# Substitutions in an antibody Fv directed at a BlaI/MecI/CopY family regulator

The target was a BlaI/MecI/CopY family transcriptional regulator from Oscillospiraceae.

Target sequence: MPEQYFTFSKKEQELMELFWDAGTPLARGEILERAANRKTSWKPNSVHILVNSLMEKGALEVAGYYLSSRKLGRTFQPTLTLQDYRLMQVKHAVILAVEAGVSAKEIKAAVDEGLK

Starting Fv, numbered sequentially along each chain: VH: EVQLQQSGPELVQPGASVKISCKTSGYTFTLYSMHWVKQSHGKSLEWIGGIIAQTREASYKQSFKDKATLTVDKSSSTAYMELNSLTSEDSAVYYCATENLKYWGQGTLVTVSA VL: DILLTQSPAILSVSPGERVSFSCRASQSVKSDLHWFQQRINGSPRLLIEYTDSLQSGIPSRFSGSGSGTDFTLTINSVESEDIADYYCQQSEDFPDTFGSGTKLEIK

Modelled complex:
Amino acid sequence: MPEQYFTFSKKEQELMELFWDAGTPLARGEILERAANRKTSWKPNSVHILVNSLMEKGALEVAGYYLSSRKLGRTFQPTLTLQDYRLMQVKHAVILAVEAGVSAKEIKAAVDEGLK
Amino acid sequence: EVQLQQSGPELVQPGASVKISCKTSGYTFTLYSMHWVKQSHGKSLEWIGGIIAQTREASYKQSFKDKATLTVDKSSSTAYMELNSLTSEDSAVYYCATENLKYWGQGTLVTVSA
Amino acid sequence: DILLTQSPAILSVSPGERVSFSCRASQSVKSDLHWFQQRINGSPRLLIEYTDSLQSGIPSRFSGSGSGTDFTLTINSVESEDIADYYCQQSEDFPDTFGSGTKLEIK
């Protein structure tokens, strides 16, 4: 079976980066607090839509629960690291290049150039 | 498909206890909280409390702390609410609902006879 | 606990009319305000989550707006199937609380 690879919208990518920067499970309120200190393209009211979309894609998962005197709800975390995501992007770019007729030699040369 | 099936109606005497079940299917029971809501005849909805199925930790509205006890059975994916020391004020329809009140049971009528 | 006050208690309108339901919170609930429909003998049904997010399967004639303490549910063109009680609910502060409800009647 092919490895899972993700296609994120701009808003979804911004949310995943927020999670990777945090490095810990976050509840909705924590997401909103962190987002307030960033320039994001999405509105606070839409964060639940983005979380649900990323969970449906398999990029976020429920990590546990947040229970406090103020809120009761779920915490979330990425299913993959930033490194895993970047490697997925490299693999996908190679697949697209092959489909466009780029030779294996040309692809390897490009990778070698990128590693400099 | 998510389903919440509650136990049937109860007719009980003042001072008795009742235990309402809420059997769930169609989702991973332990990943979400379960909530209970009271609706007296002709009145609004009142949140009673919620329970985290994974940890069994429950939180209650203050007015229900001495009235209601929430439990879960993970192996059967079933949530329970026990109401004690029943009075006529406890006559109502009681609902279970999933986290964020997304999916609701059909309701359980409790009638406390005089 | 956050008090949610719904007004009016009863709305009576003709089919096809636009109707708005008001919910006012005793303190800011930010955007954490949700709307439910309850038909006679039915369980509550989530219509709108987080002020304006329409749930899947809910007709597009339903919409929500507001922020902070003042929120509105709107039905653009009322249909006979919309006869029900409507409740707001907040999840910003523990414990969750519901509004008093507004009954929609069709003339």
């Amino acid at each position: 079976m092919p490895e899972q690879y993700f296609t994120f919208s701009k808003k979804e990518q911004e949310l995943m980066e927020l999670f990777w920067d945090a490095g810990t499970p976050l509840a909705r309120g924590e997401i909103l607090e962190r987002a307030a200190n960033r320039k994001t393209s999405w509105k606070p009211n839409s964060v639940h839509i983005l979380v649900n979309s990323l969970m449906e894609k398999g990029a976020l998962e429920v990590a546990g629960y947040y229970l406090s005197s103020r809120k009761l709800g779920r915490t979330f975390q990425p299913t993959l690291t930033l490194q895993d995501y970047r490697l997925m992007q490299v693999k996908h770019a190679v697949i697209l290049a092959v489909e466009a007729g780029v030779s294996a030699k040309e692809i390897k040369a490009a990778v070698d150039e990128g590693l400099k | 498909e998510v389903q919440l099936q509650q136990s049937g109606p109860e007719l009980v005497q003042p001072g008795a206890s009742v235990k309402i079940s809420c059997k769930t299917s169609g989702y991973t029971f332990t990943l979400y909280s379960m909530h209970w809501v009271k609706q007296s005849h002709g009145k609004s909805l009142e949140w009673i409390g919620g329970i985290i199925a994974q940890t069994r930790e429950a939180s209650y509205k203050q007015s229900f702390k001495d009235k209601a006890t929430l439990t879960v059975d993970k192996s059967s994916s079933t949530a329970y609410m026990e109401l004690n020391s029943l009075t006529s004020e406890d006559s109502a329809v009681y609902y279970c609902a999933t986290e964020n009140l997304k999916y609701w049971g059909q309701g359980t009528l409790v009638t406390v006879s005089a | 606990d956050i008090l949610l006050t719904q007004s009016p208690a009863i709305l009576s309108v003709s089919p096809g009319e636009r109707v708005s339901f008001s919910c006012r919170a005793s303190q800011s609930v930010k955007s954490d305000l949700h709307w439910f429909q309850q038909r006679i003998n039915g369980s509550p049904r989530l219509l709108i989550e987080y002020t304006d997010s329409l749930q899947s399967g809910i007709p597009s004639r339903f919409s929500g707006s507001g922020s902070g303490t003042d929120f509105t549910l709107t039905i653009n063109s009322v249909e006979s199937e919309d006869i029900a009680d409507y409740y707001c609910q907040q999840s910003e502060d523990f414990p969750d609380t519901f509004g008093s409800g507004t009954k929609l009647e069709i003339k």

All structures and binding effects described here were predicted by computation, not measured.

## Light-chain Tyr50Trp

Light-chain Tyr50Trp, in CDR-L2, ranked worse than the starting sequence and was discarded. The tyrosine had rested against target Arg28 and His48. The larger indole may have fitted poorly there, although the variant could not be placed reliably on the target.

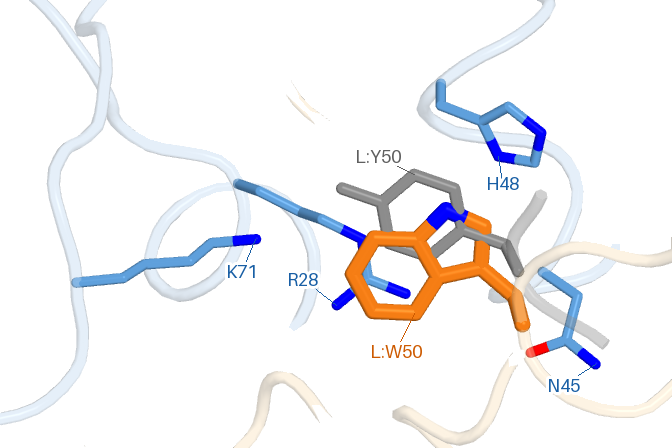
Light-chain Tyr50Trp, with the old side chain in gray, the new one in orange, and target Arg28, Asn45, His48 and Lys71 in blue. The close-ups each come from a single predicted structure, whose polar contacts are dashed; the description keeps to bonds found in a majority of the models.

## Heavy-chain Glu99Tyr and light-chain Phe94Pro

Combining heavy-chain Glu99Tyr (CDR-H3) with light-chain Phe94Pro (CDR-L3) decreased predicted affinity. The glutamate had formed a salt bridge with target Arg74, and the phenylalanine a main-chain hydrogen bond with target Arg70. Tyrosine lacks the charge and proline restricts the backbone, so either could have been responsible. No dependable structure emerged.

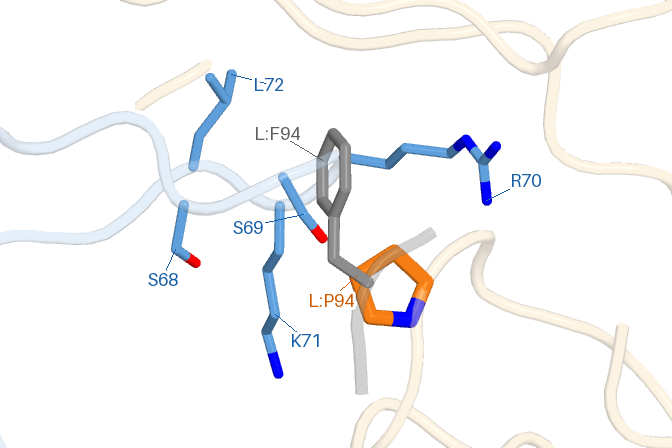
Light-chain Phe94Pro beside target residues Ser68 to Leu72.

## Light-chain Asp96Tyr

Light-chain Asp96Tyr, in CDR-L3, ranked better, and this variant became the parent sequence. The aspartate had made no stable target contact, whereas the tyrosine hydrogen-bonded to the backbone of target Leu72, probably because of its longer reach. Nearby, light-chain Asp93 settled against target Arg70, and light-chain Phe94 exchanged contact with target Ser69 for Leu67.

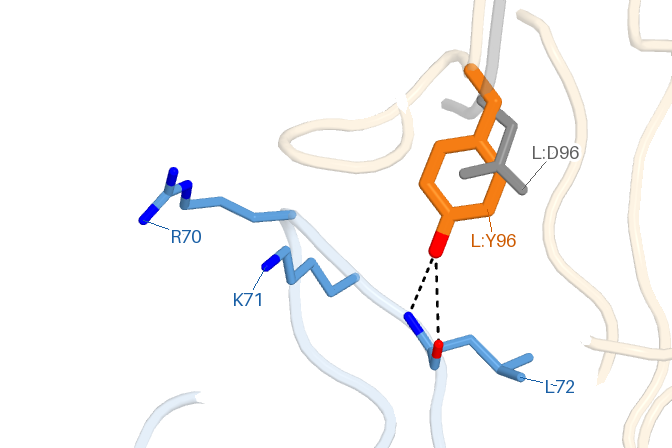
Light-chain Asp96Tyr with target Arg70, Lys71 and Leu72.

## Heavy-chain His35Tyr and light-chain Asp32Asn

Heavy-chain His35Tyr (CDR-H1) with light-chain Asp32Asn (CDR-L1) was computed to be unfavorable. The tyrosine met target Leu72 more fully than histidine had, but the neutral asparagine replaced salt bridges to target Arg28 and Lys71 with a hydrogen bond to Arg28. Bridges from heavy-chain Glu99 to target Arg74 and from light-chain Glu92 to target Lys71 also disappeared. Lost charge pairing on this basic surface plausibly outweighed the added packing.

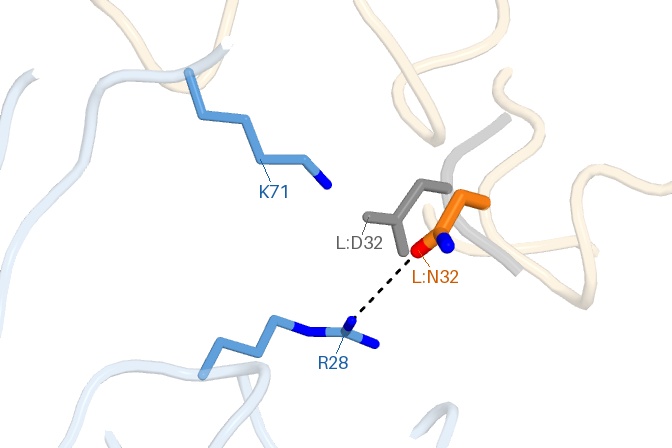
Light-chain Asp32Asn with target Arg28 and Lys71.

## Heavy-chain Leu31Val and light-chain Asp32Glu

With heavy-chain Leu31Val (CDR-H1) and light-chain Asp32Glu, predicted affinity increased, and both entered the parent sequence. Valine, like leucine, only grazed the target. Glutamate kept the salt bridge to target Arg28 but not that to Lys71. Light-chain Lys30 no longer lay near target Arg70, which may have eased repulsion; otherwise the contacts did not explain the gain.

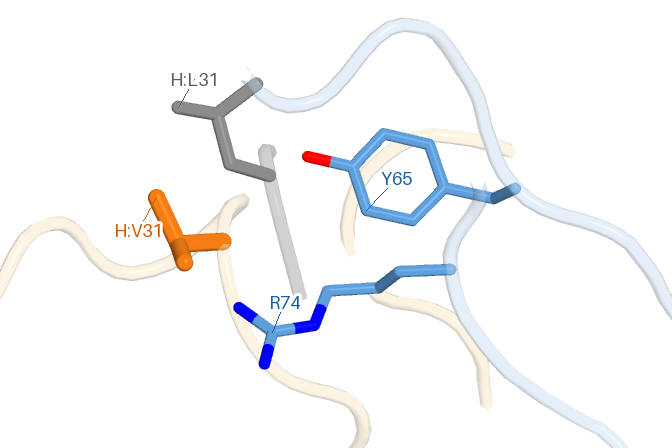
Heavy-chain Leu31Val with target Tyr65 and Arg74.

## Light-chain Asp52Thr and Phe94Gln

The variant carrying light-chain Asp52Thr (CDR-L2) and Phe94Gln was inferior by the score. Threonine preserved the hydrogen bond to target Asn45 but lost the packing against it. Glutamine held on to target Arg70 while giving up the phenylalanine's contacts with target Leu67, Lys71 and Leu72. A polar amide probably suited that leucine-lined patch less well, although its effect was not isolated.

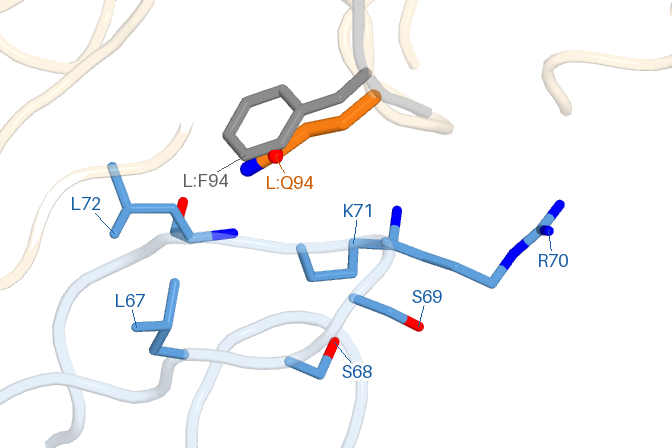
Light-chain Phe94Gln beside target residues Leu67 to Leu72.

## Light-chain Asp52Asn and Ser53Asn

Together, light-chain Asp52Asn and Ser53Asn in CDR-L2 were expected to hurt binding. Light-chain Asn52 retained only the hydrogen bond to target Asn45. Light-chain Asn53 traded the serine's hydrogen bond to target His48 for one to the backbone of target Asn45, and lay against target His48 and Ile49. The cost may have come from the removed negative charge, or from heavy-chain Ile52 losing contact with target Leu67.

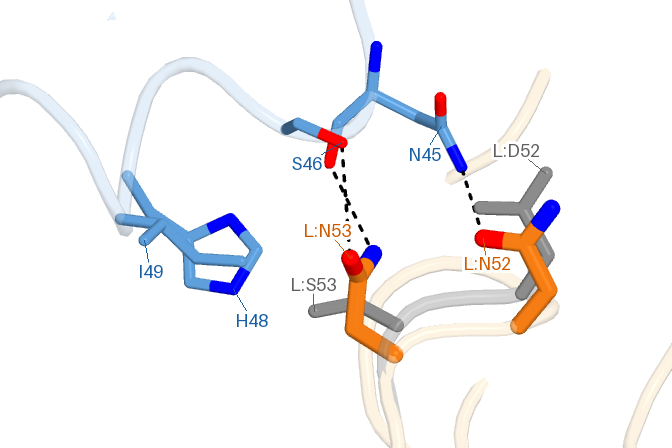
Light-chain Ser53Asn and Asp52Asn with target Asn45, Ser46, His48 and Ile49.

## Heavy-chain Ile52Val and light-chain Tyr50Trp

Heavy-chain Ile52Val (CDR-H2) plus light-chain Tyr50Trp ranked worse than the parent sequence. The shorter valine still reached target Tyr65 and Leu72, but not Leu67. Tryptophan covered target Arg28 and His48 as tyrosine had, yet the backbone hydrogen bond to target Asn45 was lost. This agreed with the result for tryptophan alone and left the valine's share uncertain.

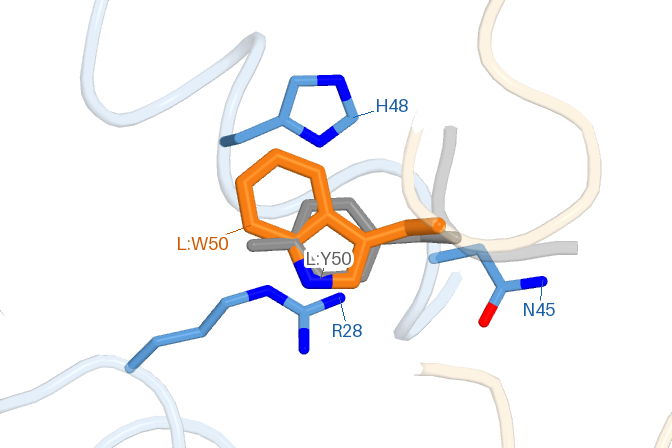
Light-chain Tyr50Trp with target Arg28, Asn45 and His48.

## Light-chain Ser31Thr and Thr51Leu

Light-chain Ser31Thr (CDR-L1) and Thr51Leu (CDR-L2) left predicted affinity essentially unchanged and were not retained. The serine's hydrogen bond to target Asn45 gave way to one from threonine to target Arg28, and both new side chains packed against Asn45. These gains may have been offset as light-chain Asp52 lost packing with target Asn45, and heavy-chain Ile52 with target Leu72.

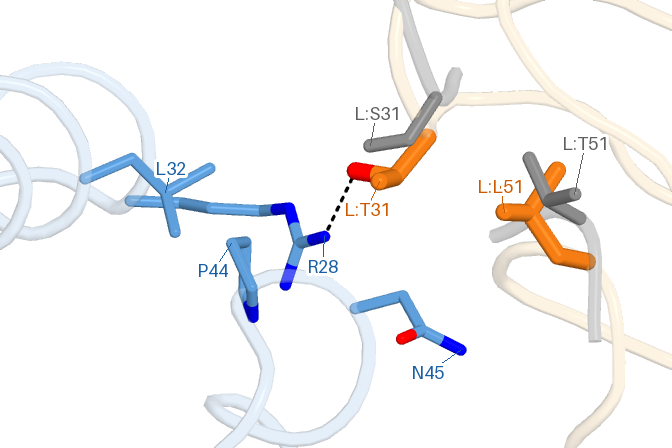
Light-chain Ser31Thr and Thr51Leu with target Arg28, Leu32, Pro44 and Asn45.

## Heavy-chain Ser33Thr and light-chain Glu32Phe

Heavy-chain Ser33Thr (CDR-H1) with light-chain Glu32Phe ranked far worse. The serine had only brushed target Leu72, whereas the glutamate had paired with target Arg28. Replacing that salt bridge with a bulky, uncharged ring was the likelier cause, but the modelled complex was too uncertain to confirm this.

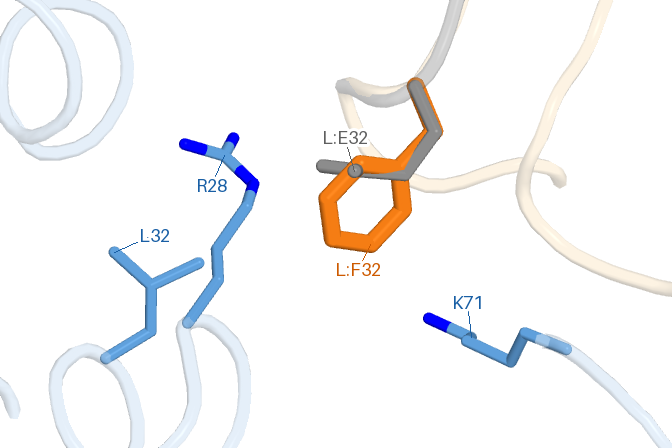
Light-chain Glu32Phe, superimposed on the parent's pose, with target Arg28, Leu32 and Lys71.

## Heavy-chain Ala58Met and light-chain Asp93Tyr

The pairing of heavy-chain Ala58Met (CDR-H2) and light-chain Asp93Tyr (CDR-L3) was computed to be roughly neutral, so the parent sequence stood. Methionine, like alanine, scarcely reached target Leu67. Tyrosine stayed against target Arg70 without the aspartate's salt bridge. That bridge was perhaps dispensable, or compensated by new contact between heavy-chain Glu57 and target Leu67.

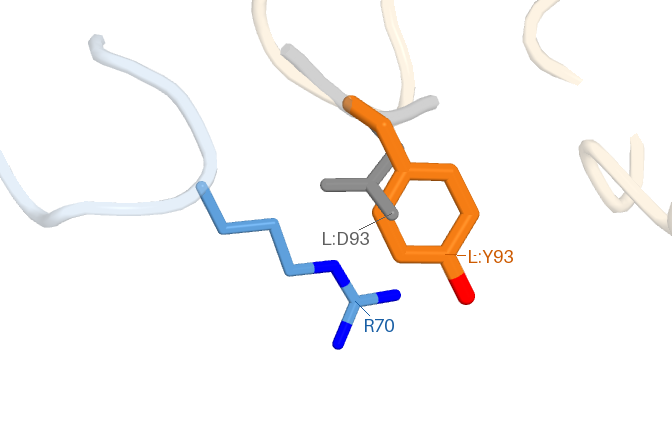
Light-chain Asp93Tyr with target Arg70.

## Heavy-chain Val31Leu and light-chain Ser31Tyr

When the heavy-chain reversion Val31Leu accompanied light-chain Ser31Tyr, predicted affinity decreased. Leucine gained packing with target Val62 and a backbone hydrogen bond to target Tyr65. Tyrosine leaned on target Asn45 but lost the serine's hydrogen bond, and light-chain Asp52 no longer packed there. A large ring may have disturbed this polar site.

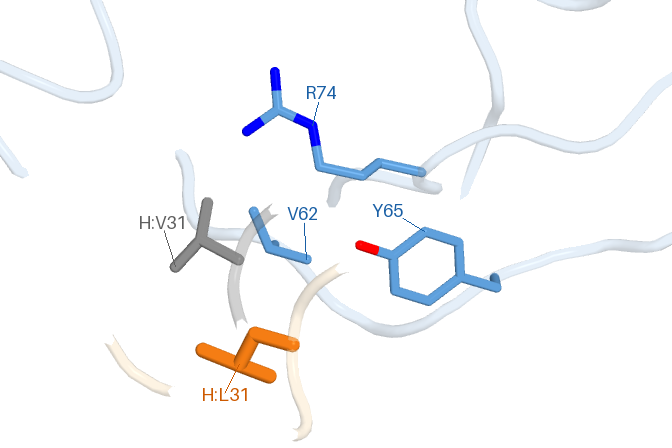
Heavy-chain Val31Leu with target Val62, Tyr65 and Arg74.

## Heavy-chain Thr30Ile and light-chain Ser31Asn

Heavy-chain Thr30Ile (CDR-H1) with light-chain Ser31Asn was computed to be strongly unfavorable. Asparagine maintained the hydrogen bond to target Asn45 and added packing. Isoleucine, however, lost the threonine's backbone hydrogen bond to target Tyr65, and heavy-chain Gln54 also parted from that residue. A looser hold on target Tyr65 may have contributed, though the size of the drop remained unexplained.

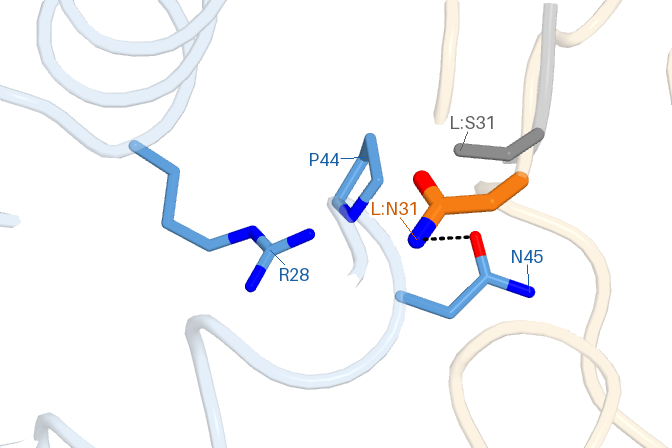
Light-chain Ser31Asn with target Arg28, Pro44 and Asn45.

## Heavy-chain Thr30Ser and Tyr32Gln

Heavy-chain Thr30Ser and Tyr32Gln, both in CDR-H1, gave a variant inferior to the parent sequence by the score. Target Tyr65 again lost its backbone hydrogen bond with heavy-chain position 30 and its packing with heavy-chain Gln54. Glutamine hardly met target Arg74, against which the tyrosine had lain. Aromatic rings pair well with arginine's flat charged group, so either substitution could have mattered.

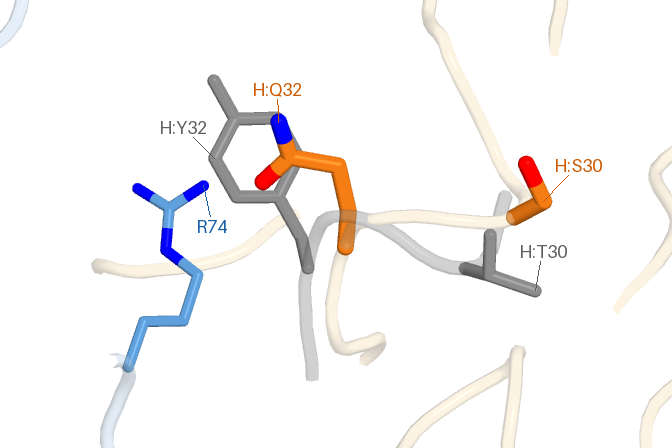
Heavy-chain Tyr32Gln and Thr30Ser with target Arg74.

## Light-chain Ser53Val and Phe94Leu

Light-chain Ser53Val and Phe94Leu were jointly expected to help binding and were carried into the parent sequence. Valine replaced the hydrogen bond to target His48 with packing against target Asn45 and His48. Leucine no longer reached target Leu67, but kept the main-chain bond to target Arg70 and contacts along Arg70, Lys71 and Leu72. Light-chain Asp93 also gained a salt bridge to target Lys71. Compact nonpolar side chains appeared to fit these sites, although neither was tested alone.

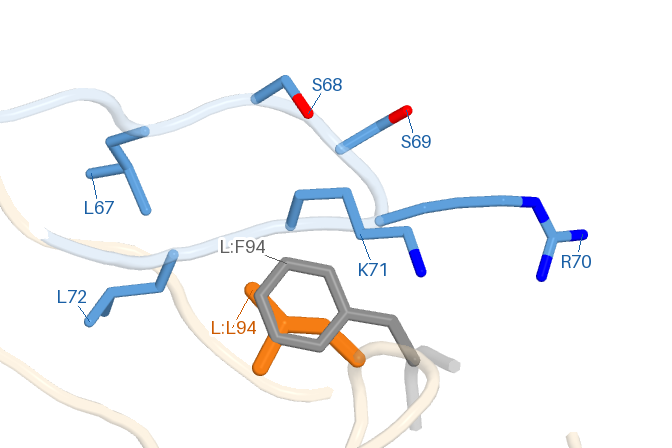
Light-chain Phe94Leu beside target residues Leu67 to Leu72.

## Heavy-chain Val31Leu and Ser33Asp

Heavy-chain Val31Leu with Ser33Asp ranked about level with the parent sequence and was not adopted. Both positions had been marginal. Leucine now contacted target Val62 and made a backbone hydrogen bond to target Arg74, while aspartate met target Leu72. Heavy-chain Glu99 lost its packing and salt bridge with target Arg74, possibly cancelling these gains.

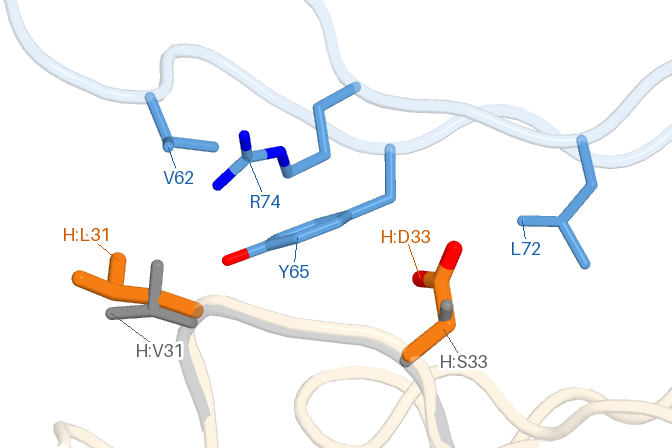
Heavy-chain Val31Leu and Ser33Asp with target Val62, Tyr65, Leu72 and Arg74.

## Accumulated substitutions

The best design carried heavy-chain Leu31Val and light-chain Asp32Glu, Ser53Val, Phe94Leu and Asp96Tyr. It ranked far better than the starting sequence, and its interface was predicted with moderate confidence.

Final Fv: VH: EVQLQQSGPELVQPGASVKISCKTSGYTFTVYSMHWVKQSHGKSLEWIGGIIAQTREASYKQSFKDKATLTVDKSSSTAYMELNSLTSEDSAVYYCATENLKYWGQGTLVTVSA VL: DILLTQSPAILSVSPGERVSFSCRASQSVKSELHWFQQRINGSPRLLIEYTDVLQSGIPSRFSGSGSGTDFTLTINSVESEDIADYYCQQSEDLPYTFGSGTKLEIK

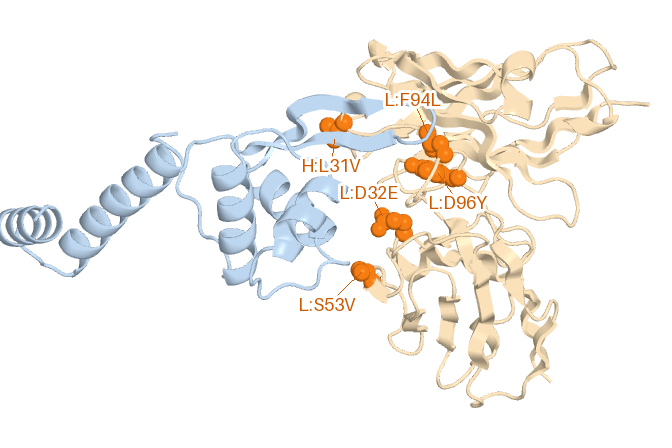
The final complex, with the target in pale blue, the binder in pale orange and the substituted side chains as orange spheres.

The predictions favored acidic partners for the target's basic residues, most clearly at light-chain position 32 opposite target Arg28. Light-chain Glu92 and Asp93 paired with target Lys71, Asp93 also with target Arg70, and heavy-chain Glu99 with target Arg74, although the last two bridges were each lost in a variant without net cost.

Along target Arg70 to Leu72, they favored a nonpolar light-chain residue 94, such as leucine, that preserved the main-chain hydrogen bond. Light-chain Tyr96 was the only gain isolated by a single substitution, though its hydrogen bond was not among the final contacts. Around target Asn45 and His48, the preferred light chain had a small hydroxyl residue at 31, Tyr50, Asp52 and Val53. Heavy-chain Thr30, Ile52 and Gln54 held target Tyr65, and heavy-chain Tyr32 supplied a ring against target Arg74.

The predictions argued directly against tryptophan at light-chain position 50. On the weaker evidence of paired substitutions, they also disfavored neutralizing light-chain positions 32 or 52, placing proline or glutamine at light-chain 94, placing tyrosine or asparagine at light-chain 31, and replacing heavy-chain Thr30 or Tyr32.